The target is a YbaB/EbfC family DNA-binding protein from Actinomadura logoneensis. The site addressed by the binder, a nanobody, spans helices, strands and a short loop.

Target sequence: MGMGDLDEAANRMSIIEDQVTEYTNRLDSAFALVSSSFFVGEIGDGLGTVVINGAGDLVEVNFAPERVCETRAQELSEKLMAALASARAEKFERLRGDLKRAAREIIF

Starting nanobody: EVQLVESGGGVVQPGGSLRLSCVASRITSSILIMAWYRQTPGNQRDWLATILRSGRTYYADSVKGRFTVSRDNAKNTVYLQMNSLRPEDTALYYCRDETGDYWGQGTLVTVSS

Structure prediction before any mutation:
Amino acid sequence: MGMGDLDEAANRMSIIEDQVTEYTNRLDSAFALVSSSFFVGEIGDGLGTVVINGAGDLVEVNFAPERVCETRAQELSEKLMAALASARAEKFERLRGDLKRAAREIIF
Amino acid sequence: EVQLVESGGGVVQPGGSLRLSCVASRITSSILIMAWYRQTPGNQRDWLATILRSGRTYYADSVKGRFTVSRDNAKNTVYLQMNSLRPEDTALYYCRDETGDYWGQGTLVTVSS
Repeated sequence: MGMGDLDEAANRMSIIEDQVTEYTNRLDSAFALVSSSFFVGEIGDGLGTVVINGAGDLVEVNFAPERVCETRAQELSEKLMAALASARAEKFERLRGDLKRAAREIIF
Repeated sequence: EVQLVESGGGVVQPGGSLRLSCVASRITSSILIMAWYRQTPGNQRDWLATILRSGRTYYADSVKGRFTVSRDNAKNTVYLQMNSLRPEDTALYYCRDETGDYWGQGTLVTVSS
């Protein structure tokens, strides 16, 4: 094997390394984007919204005060839990979409 | 479909200040969550700051204390006040409507002597 063959093998390995790095960076970017994002869940019957962060933690609750005064505590609690579940589902759906898009755009 | 237009970018010396604006148009529903990102060539977009409809704000550690995000809901506008700018703040700055997952086209900030 001549010196030129070793140089070409090293060049091919460098190209593969760059392709793997680019793929990894696009996936990391998709995860980082969701991690920095916020997601909204609607509280049923127009009672308001909840907001979660990228870790899934509840960070804000917005009530429509008139509607809340007309709602029993048990009913409000159930609707809040459903809204939180909805916001978390939105997060997972956006992550799934972003990962699919990132993988698709890595075409050599 | 929301359309976002950033403005206010330009060239500034280190230690200087700039105020970026992001105007939202073509709004068909409420914009609840707005954020600022930046990007340098060859790198991923870095999150900088987020402002909720309530006015509650969150910042990346790299800009905390130097950057301030605010909003004017009546004008559908979000602002990024950038103080004590450094050469490493040179980037293309984007606003994002996280509610609908829309991005602006960006405004360039260059911090150079």

On the target, Ser29, Leu33, Ser36 and Arg94 lie in helices, Ser37 and Phe38 in the loop, and Val40, Val51, Val59 and Glu60 in strands. Numbering runs sequentially along each chain, without an antibody scheme. Every structure here, and every gain, loss or tie in affinity, is a computed estimate rather than a measurement.

## Variant 1: Arg96 to Tyr

The starting nanobody is our first running best. Its CDR3 residue Arg96 rests against target Leu33 and hydrogen-bonds to Ser37, near the target's like-charged Arg94. What happens with an uncharged tyrosine there?

Result: The mutation is expected to reduce affinity. Tyr96 makes no lasting contact, and binder Leu52 loses target Val51. Arginine's contacts apparently outweigh any repulsion.

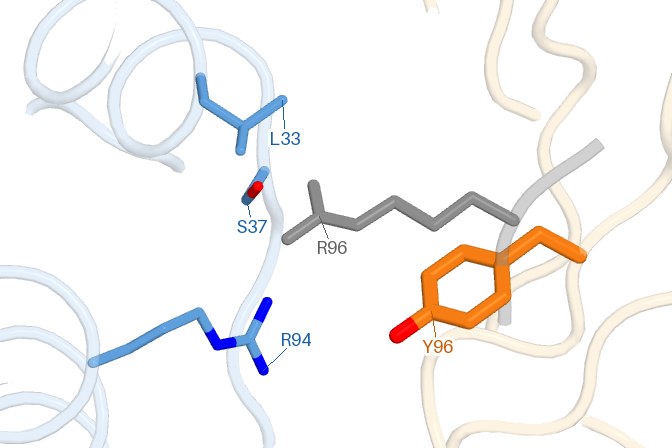
Arg96 to Tyr, with the old side chain gray, the new one orange, and target Leu33, Ser37 and Arg94 blue. Dashes in these pictures mark polar contacts in a single prediction; the text counts only contacts that most of the models share.

## Variant 2: Ile33 to Leu

In CDR1, Ile33 lies against target Phe38 and Val40. How does its isomer leucine compare?

Result: Leucine is expected to reduce affinity. It touches the same residues, so the contacts offer no explanation, though the position of the side chain's branch may matter.

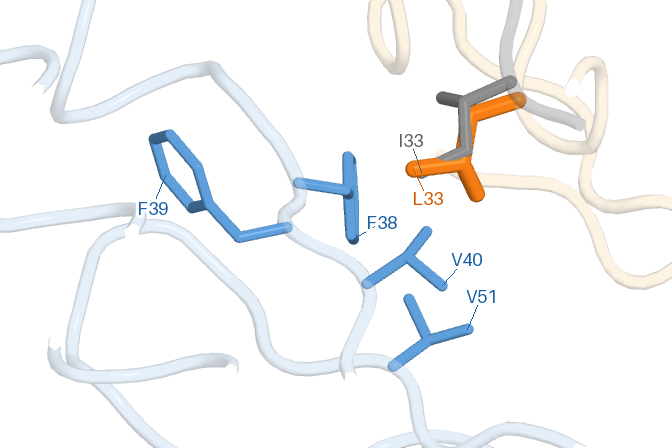
Ile33 to Leu, beside target Phe38, Phe39, Val40 and Val51.

## Variant 3: Arg56 to Tyr

Arg56 in CDR2 only grazes target Val59 and Glu60. What does an aromatic ring do here?

Result: Expected affinity is about the same, and the running best stays. Tyr56 finds no steady partner, and binder Leu52 loses target Val51. The arginine seems to contribute little in this design.

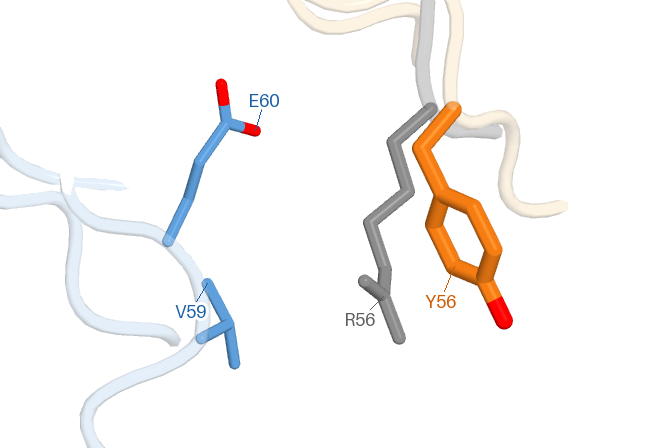
Arg56 to Tyr, with target Val59 and Glu60.

## Variant 4: Tyr58 to Leu

Tyr58 in CDR2 leans on target Phe38. What if leucine replaces it?

Result: We expect reduced affinity. Leu58 still reaches Phe38, but binder Leu52 and Arg96 lose their packing on target Val51 and Leu33, and binder Glu98 loses its hydrogen bond to the Phe38 backbone. The broad ring may help seat the whole interface.

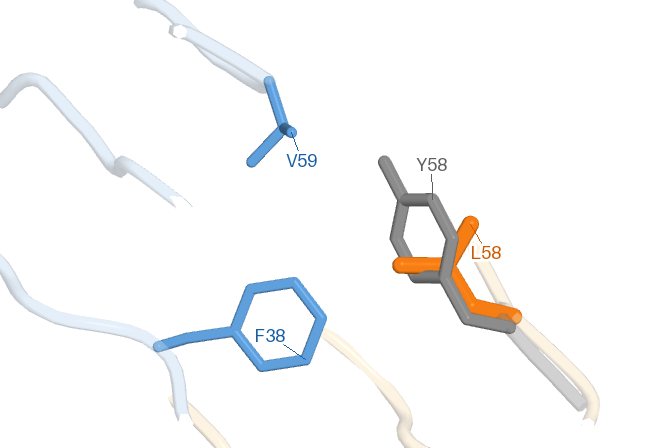
Tyr58 to Leu, near target Phe38 and Val59.

## Variant 5: Glu98 to Asp

Glu98 in CDR3 packs against target Ser37 and hydrogen-bonds to it and to the Phe38 backbone, while its own backbone bonds to target Arg94. What follows from shortening it by one carbon?

Result: The mutation is expected to enhance affinity, and this variant becomes the running best. Binder Asp98 keeps the Ser37 packing and the Phe38 backbone bond but drops the other hydrogen bonds, while framework Tyr37 gains packing on target Ser36. The shorter acid may let the surfaces settle closer.

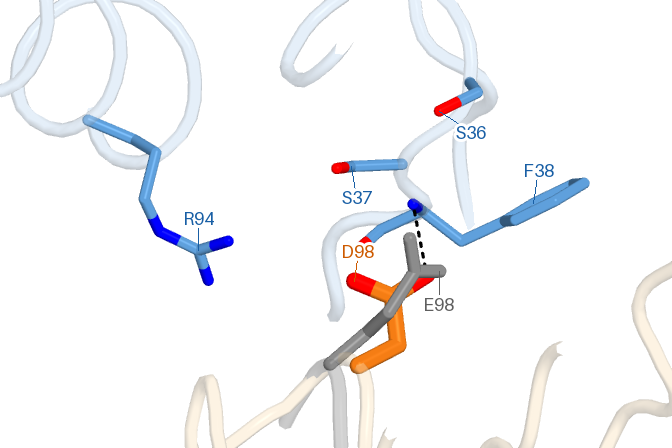
Glu98 to Asp, among target Ser36, Ser37, Phe38 and Arg94.

## Variant 6: Arg96 to Glu

Binder Arg96 still contacts target Leu33 and Ser37, close to the positive Arg94. What does reversing its charge do?

Result: Glutamate is expected to reduce affinity sharply. Glu96 holds no steady contact, binder Tyr37 lets go of target Ser36, and binder Asp98 leaves target Ser37, although framework Arg45 now meets target Leu33. An opposite charge probably cannot replace arginine's reach and hydrogen-bond donors.

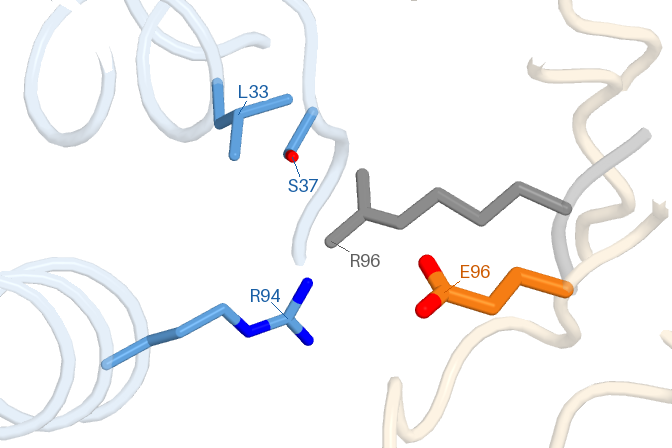
Arg96 to Glu, with target Leu33, Ser37 and Arg94.

## Variant 7: Leu52 to Gln

In the running best, Leu52 of CDR2 lightly brushes target Phe38, Val51 and Glu60. How does a polar amide fare there?

Result: A large reduction in affinity is expected. No reliable binding pose emerges, so new contacts cannot be assigned. Burying an amide beside Phe38 and Val51 could cost hydrogen bonds to water without replacing them.

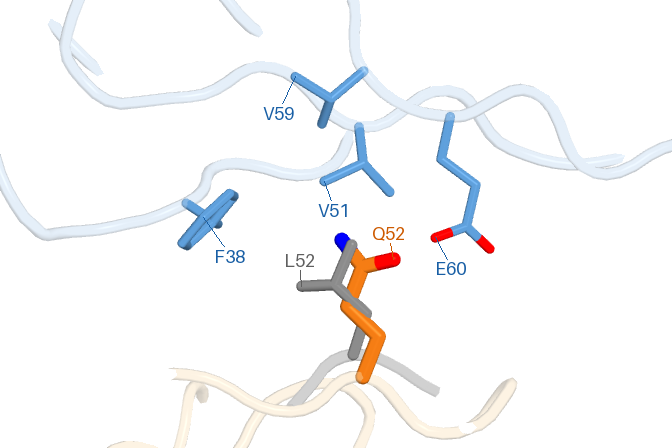
Leu52 to Gln, overlaid on the earlier design's pose, with target Phe38, Val51, Val59 and Glu60.

## Variant 8: Ser54 to Pro

Ser54 in CDR2 hydrogen-bonds to target Glu60. What happens with proline, which is rigid and has no hydroxyl?

Result: The mutation is expected to leave affinity roughly unchanged, and it is not kept. Pro54 has no stable target contact, which suggests that the hydrogen bond is dispensable.

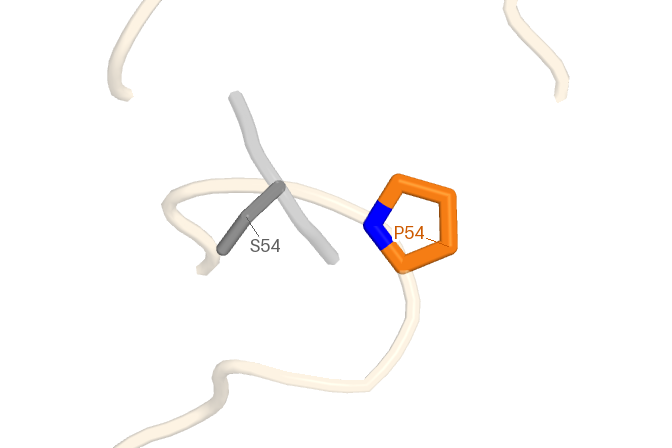
Ser54 to Pro, with the old binder overlaid on the new pose and no target residue close enough to draw.

## Variant 9: Ile33 to Met

Binder Ile33 now packs against target Phe38 alone. What comes of a longer, flexible methionine?

Result: This is expected to reduce affinity greatly. Met33 reaches target Phe38, Phe39 and Val40, but binder Asp98 loses its hold on Ser37 and Phe38, and binder Tyr37 stops packing on Ser36. Together with the leucine variant, this suggests that isoleucine's compact shape keeps neighbouring contacts aligned.

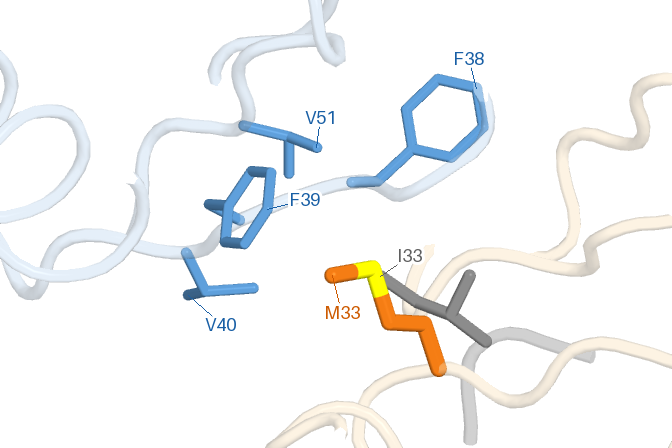
Ile33 to Met, beside target Phe38, Phe39, Val40 and Val51.

## Variant 10: Ser54 to Asp

Return to binder Ser54 and its hydrogen bond with target Glu60. What if the serine becomes an acid?

Result: Aspartate is expected to reduce affinity. It makes no steady contact, though binder Asp101 gains a salt bridge with target Arg101. Since proline gives up the same hydrogen bond without penalty, the cost may come from repulsion by Glu60.

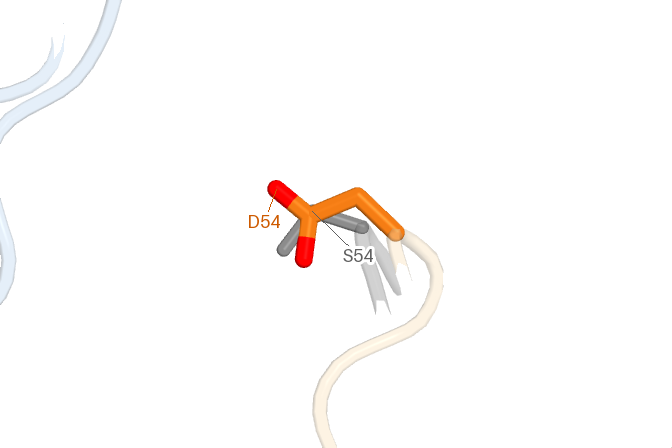
Ser54 to Asp, with the old binder superposed on the new pose and no target residue within drawing range.

## Variant 11: Thr50 to Ser

Thr50 in CDR2 sits against target Phe38. What does removing its methyl group do?

Result: Little change in affinity is expected, so threonine stays. Ser50 still touches Phe38, and the methyl appears to add little.

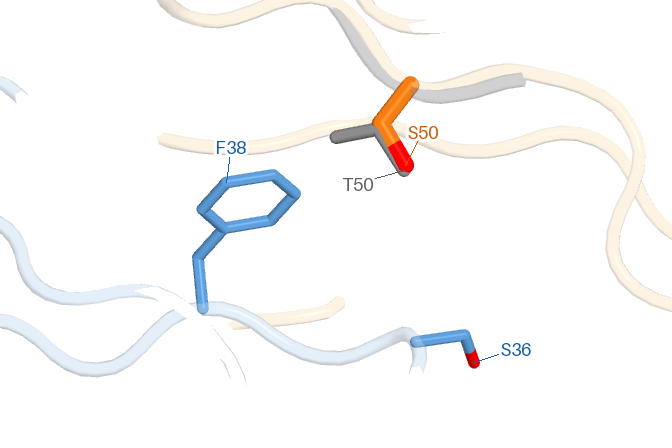
Thr50 to Ser, near target Ser36 and Phe38.

## Variant 12: Leu52 to Ile

Binder Leu52 makes glancing contact with target Phe38, Val51 and Glu60. How does isoleucine compare?

Result: Affinity is expected to hold about level, and leucine is retained. Ile52 packs against Val51, suggesting that either aliphatic shape suits this patch.

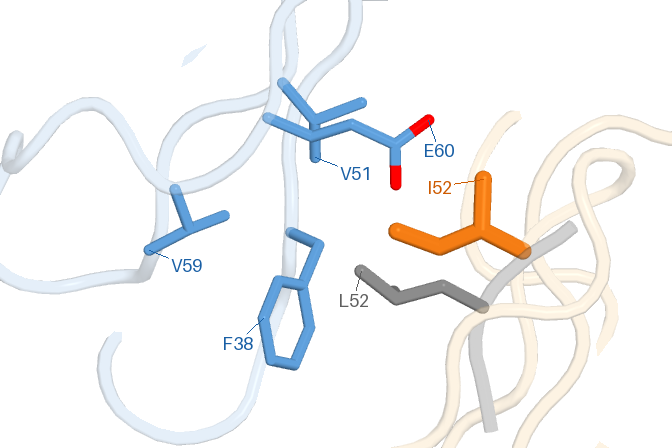
Leu52 to Ile, with target Phe38, Val51, Val59 and Glu60.

## Variant 13: Leu52 to His

Consider the same leucine, skimming target Phe38, Val51 and Glu60. What about histidine's ring?

Result: Histidine is expected to reduce affinity severely, and the variant cannot be placed on the target with confidence. As with glutamine, polarity beside a hydrophobic patch is a plausible cause, and the flat ring may also fit poorly.

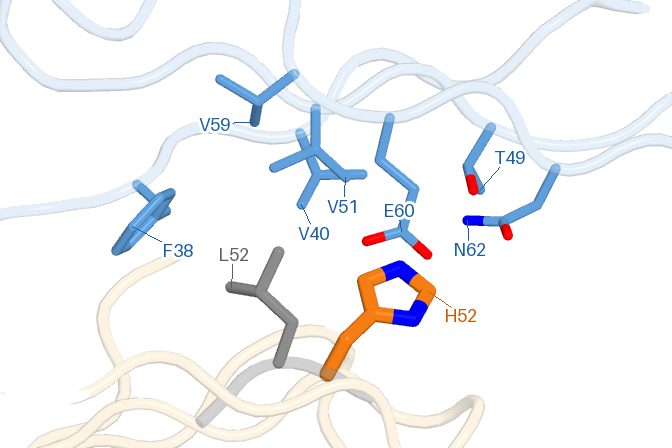
Leu52 to His, among target residues including Phe38, Val40, Val51 and Glu60.

## Variant 14: Leu32 to Gly

Leu32 in CDR1 touches target Val40 in the starting design but has no steady contact in the running best. What happens when its side chain is removed?

Result: Glycine is expected to enhance affinity, and it joins binder Asp98 in the new running best. Gly32 has no steady contact either, so direct contacts do not explain the gain. Less bulk or a freer backbone may help CDR1 settle.

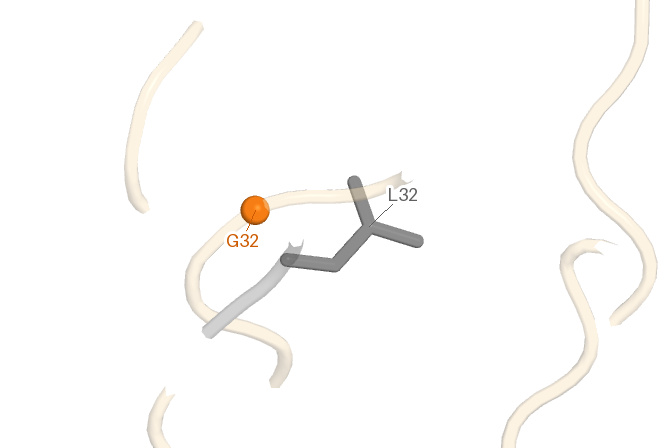
Leu32 to Gly, with no target residue near enough to draw.

## Variant 15: Leu52 to Gln, with Gly32

Binder Leu52 now packs against target Phe38, Val51 and Glu60. How does glutamine fare in this setting?

Result: Once more it is expected to reduce affinity greatly, with no dependable pose. The repeat supports the inference that this position needs a nonpolar side chain.

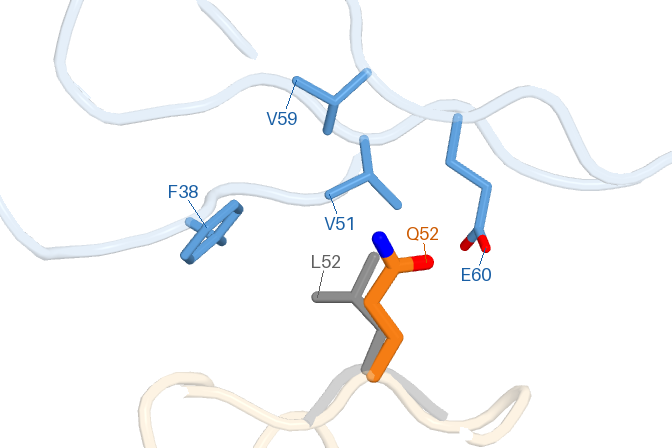
Leu52 to Gln, placed on the earlier design's pose, beside target Phe38, Val51, Val59 and Glu60.

## Variant 16: Arg96 to Glu, with Gly32

Binder Arg96 continues to touch target Leu33 and bond to Ser37, near Arg94. What does charge reversal do in this running best?

Result: We again expect a steep reduction in affinity, and this time the pose itself is uncertain. Losing arginine's contacts is the likely cause, consistent with the tyrosine variant too.

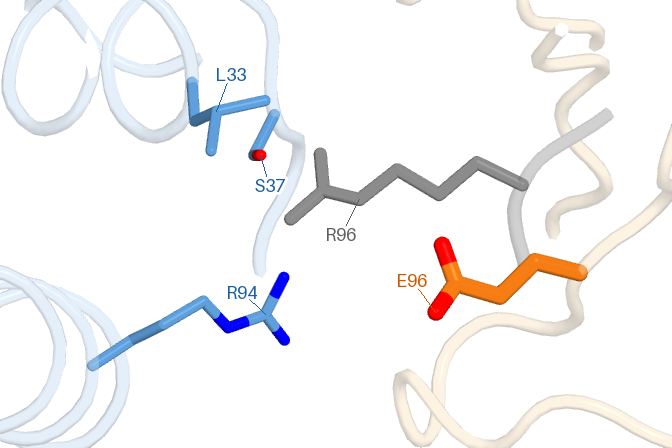
Arg96 to Glu, near target Leu33, Ser37 and Arg94.

## What the target wants

The overall best design carries Glu98 to Asp and Leu32 to Gly, which together are expected to enhance affinity greatly over the start.

Final nanobody: EVQLVESGGGVVQPGGSLRLSCVASRITSSIGIMAWYRQTPGNQRDWLATILRSGRTYYADSVKGRFTVSRDNAKNTVYLQMNSLRPEDTALYYCRDDTGDYWGQGTLVTVSS

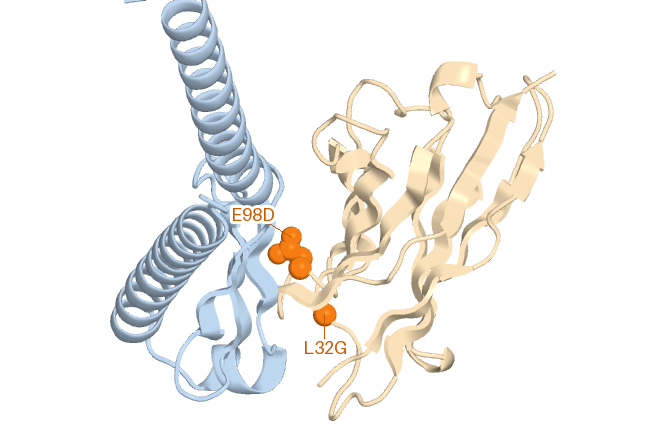
The final complex, with the target pale blue, the binder pale orange, and the mutations Leu32 to Gly and Glu98 to Asp as orange spheres.

The confidently predicted interface centres on target Phe38, surrounded by binder Ile33, Thr50, Leu52 and Tyr58. The predictions favor isoleucine at binder position 33, an aliphatic side chain at 52, and tyrosine over leucine at 58, while 50 accepts threonine or serine. Nearby, they prefer glycine to leucine at 32.

In CDR3, the predictions favor arginine at 96, reaching target Leu33 and Ser37, and a short acid at 98, which bonds to the Phe38 backbone and, in the final model, forms a salt bridge with target Arg94. Framework Tyr37, Gln44, Trp47 and Trp103 cover target Ser29, Leu33 and Ser36, though no variant tests them. Binder Ser54 and Arg56 both engage target Glu60 in the final model, yet each tolerates a replacement in an earlier design.

The predictions argue against polar residues at binder position 52, acids at 54 or 96, tyrosine at 96, and leucine or methionine at 33. They favor side chains that fit the hydrophobic patch around target Phe38 while preserving the contacts with Ser36 and Ser37 beside it.